The target is the 33 kDa light chain of the axonemal inner dynein arm, part of the machinery that makes cilia beat. Its site is a largely helical surface, with hydrophobic side chains among charged and polar ones.

The target sequence: MKNNAFDKKFNNQPSGAKKLPPVDDKGRLKTPNQTEDVLNSILPPREWDENGQYWIQRVSSSPATRLDVINLQEQLDHMLQKRQARETGICPVRRELYSQCFDELIRQVTINCQERGLLLLRVRDEIRMSIAAYQTLYESSVAFGMRKALQEEQGKTDMEIKIKELEEEKALLEQQVTELKAKCEMIEKHEAEQRAMEERKHAEEIAFLKKTNVQLKTQLEGILSPQKKS

Our starting minibinder, 77 residues long: SSSEEDQAKLREAVEAFLAAVEAKDKVEAWRTFINVVIRLLLADDDDTEDSLRLLAYLGSRLIKVVNDSLANDDDNN

The binder's second helix lies against target residues including Val69, Phe102 and Leu105, while its third follows the target from Glu115 to Tyr134. Every structure and outcome here is a model's prediction, with nothing measured at the bench.

## Trial 1

We begin with tyrosine in place of Leu41 and phenylalanine in place of Ala56. The pair is inferior to the start by the score. Position 41 loses the target's Gln108, while position 56 still meets target Leu119. The rings may fit poorly, though either could be responsible. The start remains our working design.

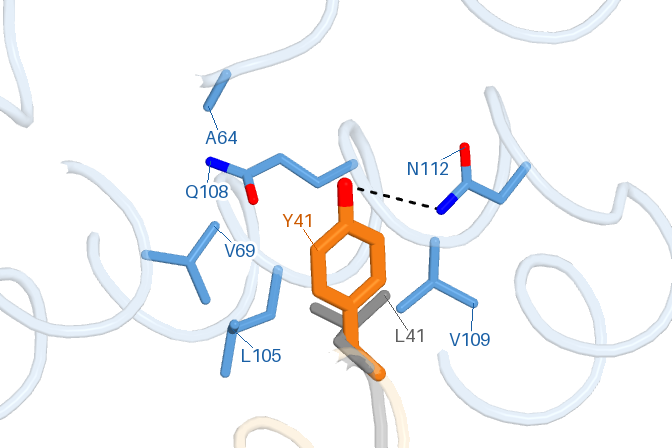
Tyrosine (orange) in place of Leu41 (gray), with target Val69, Gln108, Val109 and Asn112 (blue). Dashes in these pictures mark polar contacts in a single prediction; some don't hold up in repeat predictions, and the text doesn't count them.

## Trial 2

With isoleucine in place of Lys26 and alanine in place of Asp75, the design is more likely to bind, by the model. Neither old residue holds a steady contact. Ile26 now reaches target Ile90, while Ala75 stays free. That hydrophobic pairing may help, but the changes arrive together, and both carry forward.

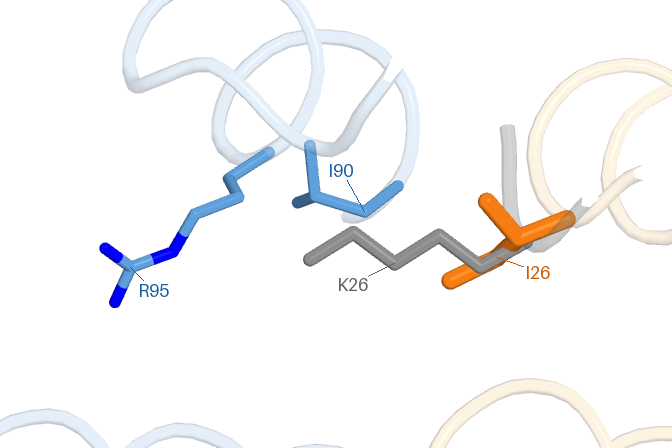
Isoleucine in place of Lys26, with target Ile90 and Arg95.

## Trial 3

Alanine in place of both Leu41 and Leu52 is inferior by the score. Position 41 lets go of target Val69, Gln108 and Val109. Position 52, formerly against target Glu115 and Arg116, now only grazes Glu115 and Leu119. Methyl groups probably fill too little space, and we keep the leucines.

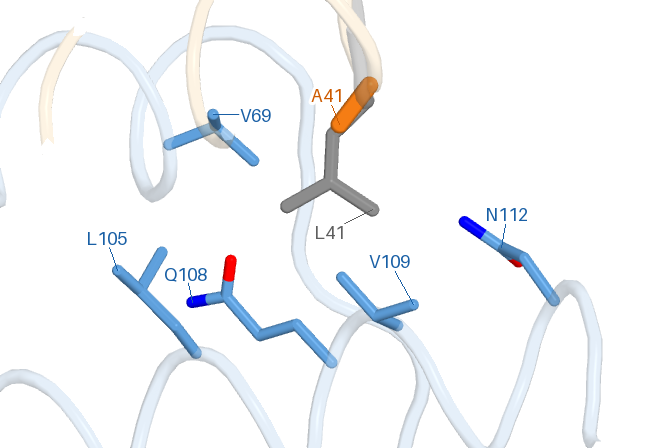
Alanine in place of Leu41, with target Val69, Gln108 and Val109.

## Trial 4

Now take leucine in place of Phe33. By the model, this variant is less likely to bind. The ring rests against target Phe102 and Leu120, whereas leucine merely brushes Phe102 and Val123. This hydrophobic patch seems to prefer the broad aromatic surface, so Phe33 stays.

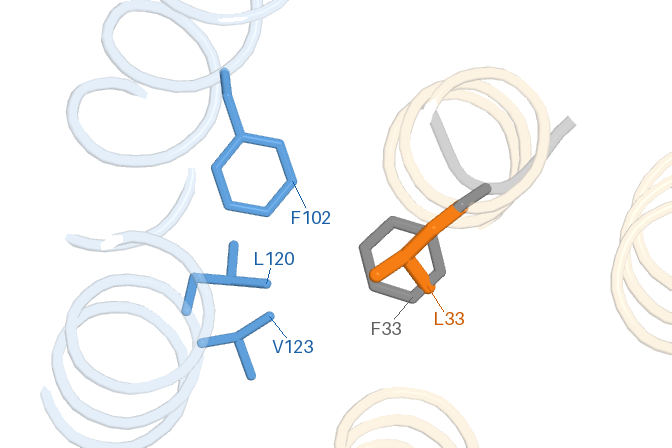
Leucine in place of Phe33, with target Phe102, Leu120 and Val123.

## Trial 5

Next come glutamate in place of Trp30 and phenylalanine in place of Asp74. The result is superior by the score and becomes the working design.

Position 30 keeps target Tyr98 but trades Ile90, Ile127 and Ile131 for a salt bridge to Arg95. Position 74 extends from target Tyr134 to Leu137 and Ser141 as well. The charge pairing, the ring's wider reach, or both could explain the gain. Meanwhile, binder Ile26 loses target Ile90.

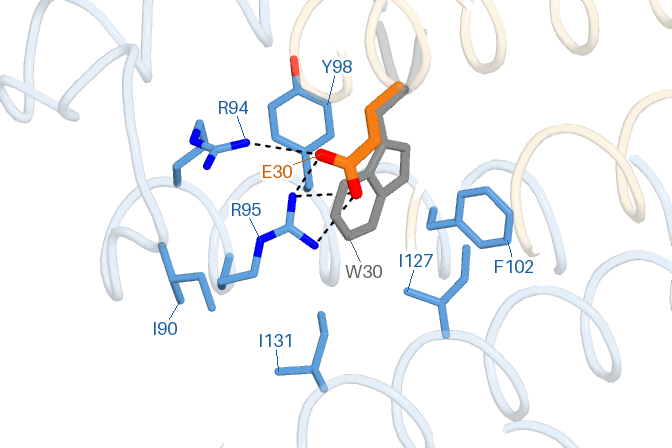
Glutamate in place of Trp30, with target Ile90, Arg95, Tyr98 and Ile127.

## Trial 6

Aspartate in place of Leu40 and glutamate in place of Leu70 make binding less likely, by the model. Position 40 gains a salt bridge to target Arg116, but position 70 loses target Ile90, Ser130 and Ile131, keeping only Tyr134. A charge probably suits those isoleucines poorly. Neither change is kept.

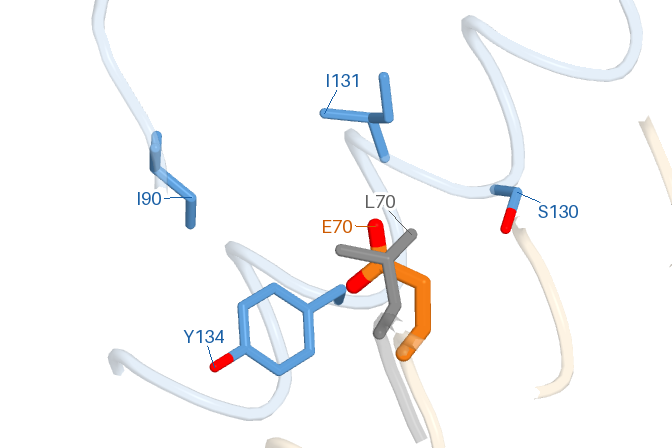
Glutamate in place of Leu70, with target Ile90, Ile131 and Tyr134.

## Trial 7

With asparagine in place of Glu30 and isoleucine in place of Thr48, the design is about level by the score. Position 30 keeps target Tyr98 but loses its salt bridge, while position 48 firms up a faint contact with target Cys113. These effects may cancel, or both may be small. The working design stands.

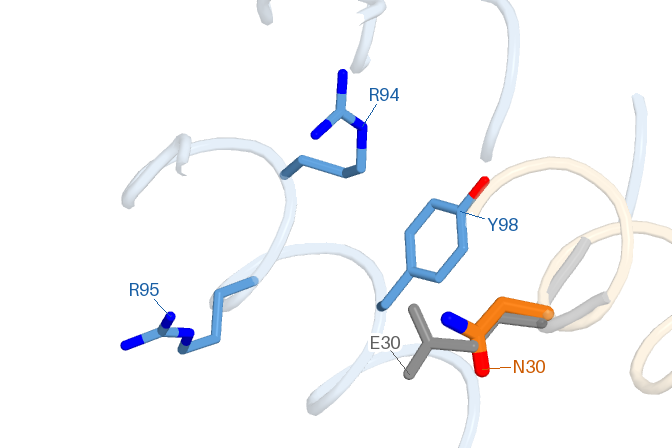
Asparagine in place of Glu30, with target Arg95 and Tyr98.

## Trial 8

Arginine in place of Asn35 and lysine in place of Leu52 leave binding about as likely, by the model. Position 35 turns a light touch on target Gln73 into a backbone hydrogen bond. Position 52 exchanges packing against target Glu115 and Arg116 for a salt bridge to Glu115 and contact with Leu119. The new bonds bring no evident advantage, and we keep neither change.

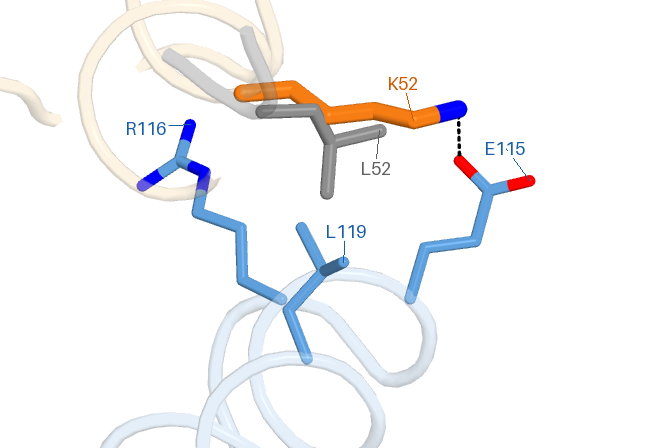
Lysine in place of Leu52, with target Glu115, Arg116 and Leu119.

## Trial 9

Lysine in place of Ile26 restores the starting residue. It is superior by the score and carries forward. Isoleucine has no steady partner by now, and lysine only skims target Gly89. Elsewhere, binder Val27 gains target Glu87, and binder Ile34 gains target Gln73 and Phe102. The benefit may therefore be indirect, through how the second helix settles.

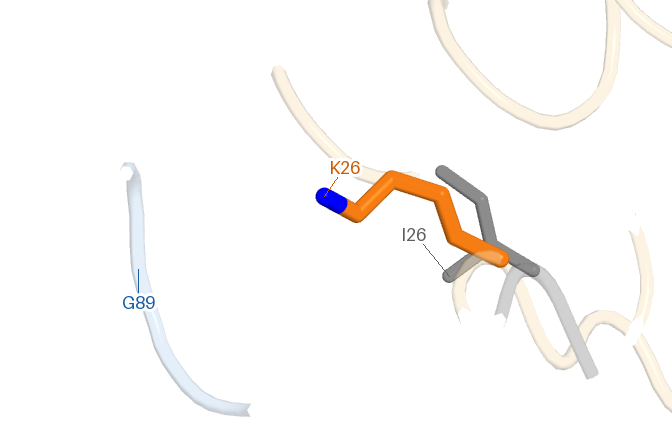
Lysine in place of Ile26, with target Gly89.

## Trial 10

Isoleucine in place of Val37 is comparable by the score. Both side chains meet target Leu105 and Leu120, so the extra carbon finds no new partner. Valine stays.

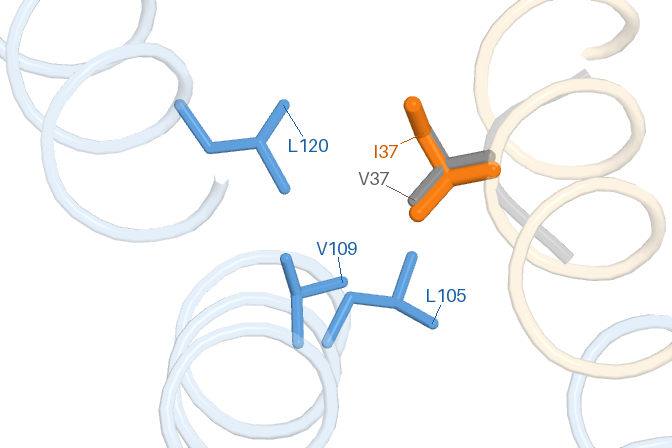
Isoleucine in place of Val37, with target Leu105 and Leu120.

## Trial 11

Consider serine in place of Glu30 and valine in place of Leu70. By the model, the design is less likely to bind. Position 30 still meets target Tyr98, but position 70 again keeps target Tyr134 while losing Ile90, Ser130 and Ile131. Valine is hydrophobic too, so reach may matter here, although serine could share the blame. We drop both.

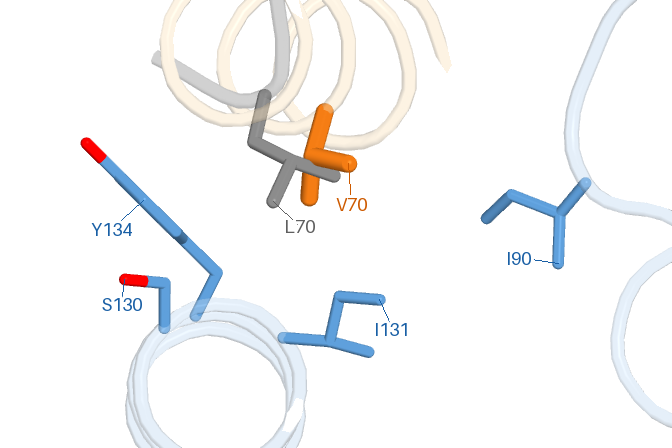
Valine in place of Leu70, with target Ile90, Ile131 and Tyr134.

## Trial 12

With leucine in place of Phe74, binding is about as likely, by the model. Leucine retains target Tyr134 and Tyr138 but loses Leu137. A ring appears optional here, though the working design keeps it.

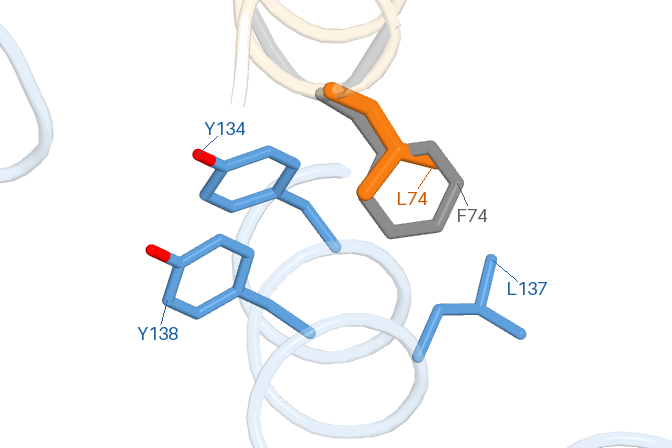
Leucine in place of Phe74, with target Tyr134, Leu137 and Tyr138, the old binder overlaid on the new pose.

## Trial 13

Tyrosine in place of Arg39 and phenylalanine in place of Leu42 roughly tie with the working design by the score. Position 39 still hardly reaches target Ile70, and position 42 still covers target Arg66, Val69 and Ile70. The rings seem tolerated, but neither is adopted.

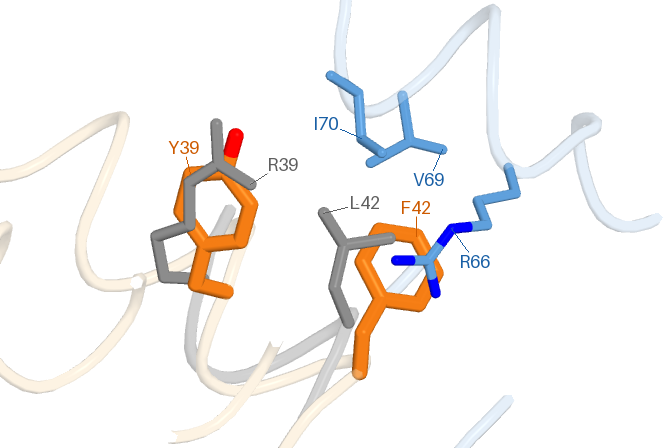
Phenylalanine in place of Leu42 and tyrosine in place of Arg39, with target Arg66, Val69 and Ile70.

## Trial 14

In the binder's loop, tyrosine in place of Asp47 makes little difference by the score. Aspartate only grazes target Arg116, whereas tyrosine lies against Asn112, Cys113 and Arg116. Binder Asp45, however, loses its backbone hydrogen bond to that arginine, perhaps offsetting the gain. Asp47 stays.

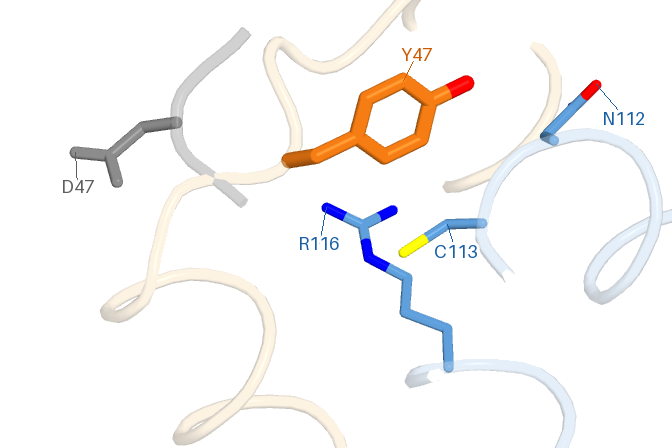
Tyrosine in place of Asp47, with target Asn112, Cys113 and Arg116, the old binder overlaid on the new pose.

## Trial 15

Methionine in place of Ile63, together with tryptophan in place of Ala71, is inferior by the score. Position 63 keeps target Val123 and Glu126, while position 71 shifts from target Tyr134 to Leu137. Binder Asn67 loses its hydrogen bond to target Ser130, and binder Lys26 nears the like charge of target Arg95. The added bulk may disturb the fit, and neither change survives.

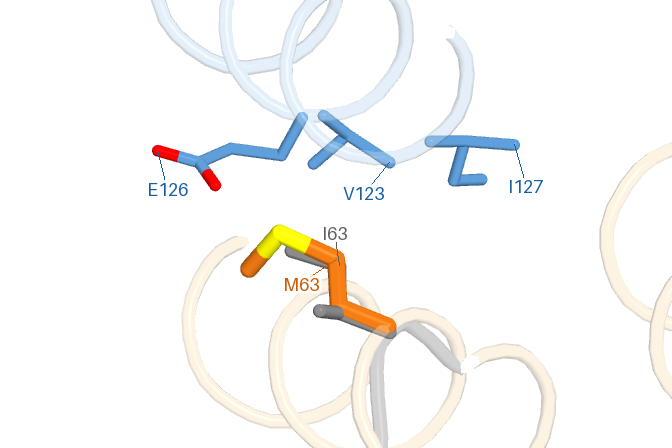
Methionine in place of Ile63, with target Val123, Glu126 and Ile127.

## Trial 16

With isoleucine in place of Val37 and glycine in place of Asp45, the design is about as likely to bind, by the model. Position 37 keeps target Leu105 and Leu120. Position 45 gives up its backbone hydrogen bond to target Arg116, suggesting that bond is dispensable. The working design is unchanged.

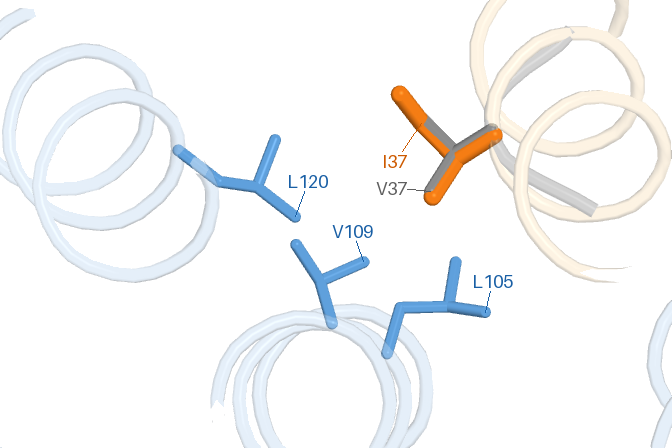
Isoleucine in place of Val37, with target Leu105, Val109 and Leu120.

## What the predictions favor

The best design overall comes from trial 9 and is far superior to the start by the score. It carries glutamate in place of Trp30, phenylalanine in place of Asp74 and alanine in place of Asp75.

Its sequence: SSSEEDQAKLREAVEAFLAAVEAKDKVEAERTFINVVIRLLLADDDDTEDSLRLLAYLGSRLIKVVNDSLANDFANN

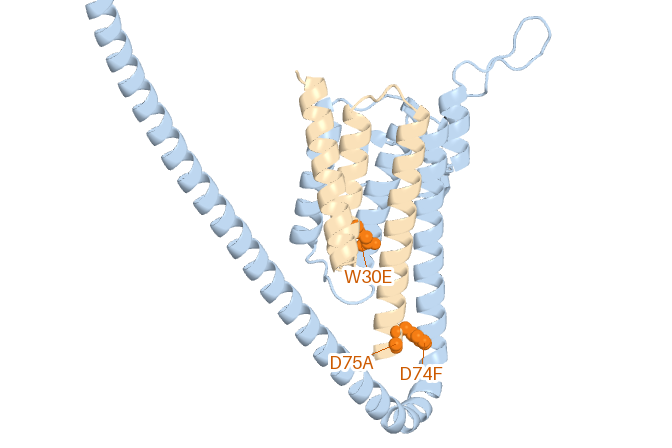
The final complex, with the target pale blue, the binder pale orange and side chains that differ from the start as orange spheres.

So what does this target want? The predictions favor hydrophobic faces on two binder helices. On the second helix, Phe33, Ile34, Val37, Ile38, Leu41 and Leu42 carry the interface, with phenylalanine preferred over leucine at 33. On the third, Leu52, Leu55, Leu62, Ile63 and Leu70 continue that surface, Asn67 adds a hydrogen bond, and either phenylalanine or leucine serves at 74. Binder position 30 accepts a polar residue, and with glutamate there, lysine is favored over isoleucine at 26.

The predictions argue against alanine or tyrosine at binder position 41, glutamate or valine at 70, and methionine at 63 combined with tryptophan at 71, though all these warnings rest on paired changes. Extra bulk or another salt bridge does not reliably improve predicted binding. The favored binder keeps well-fitted hydrophobic side chains along both helices.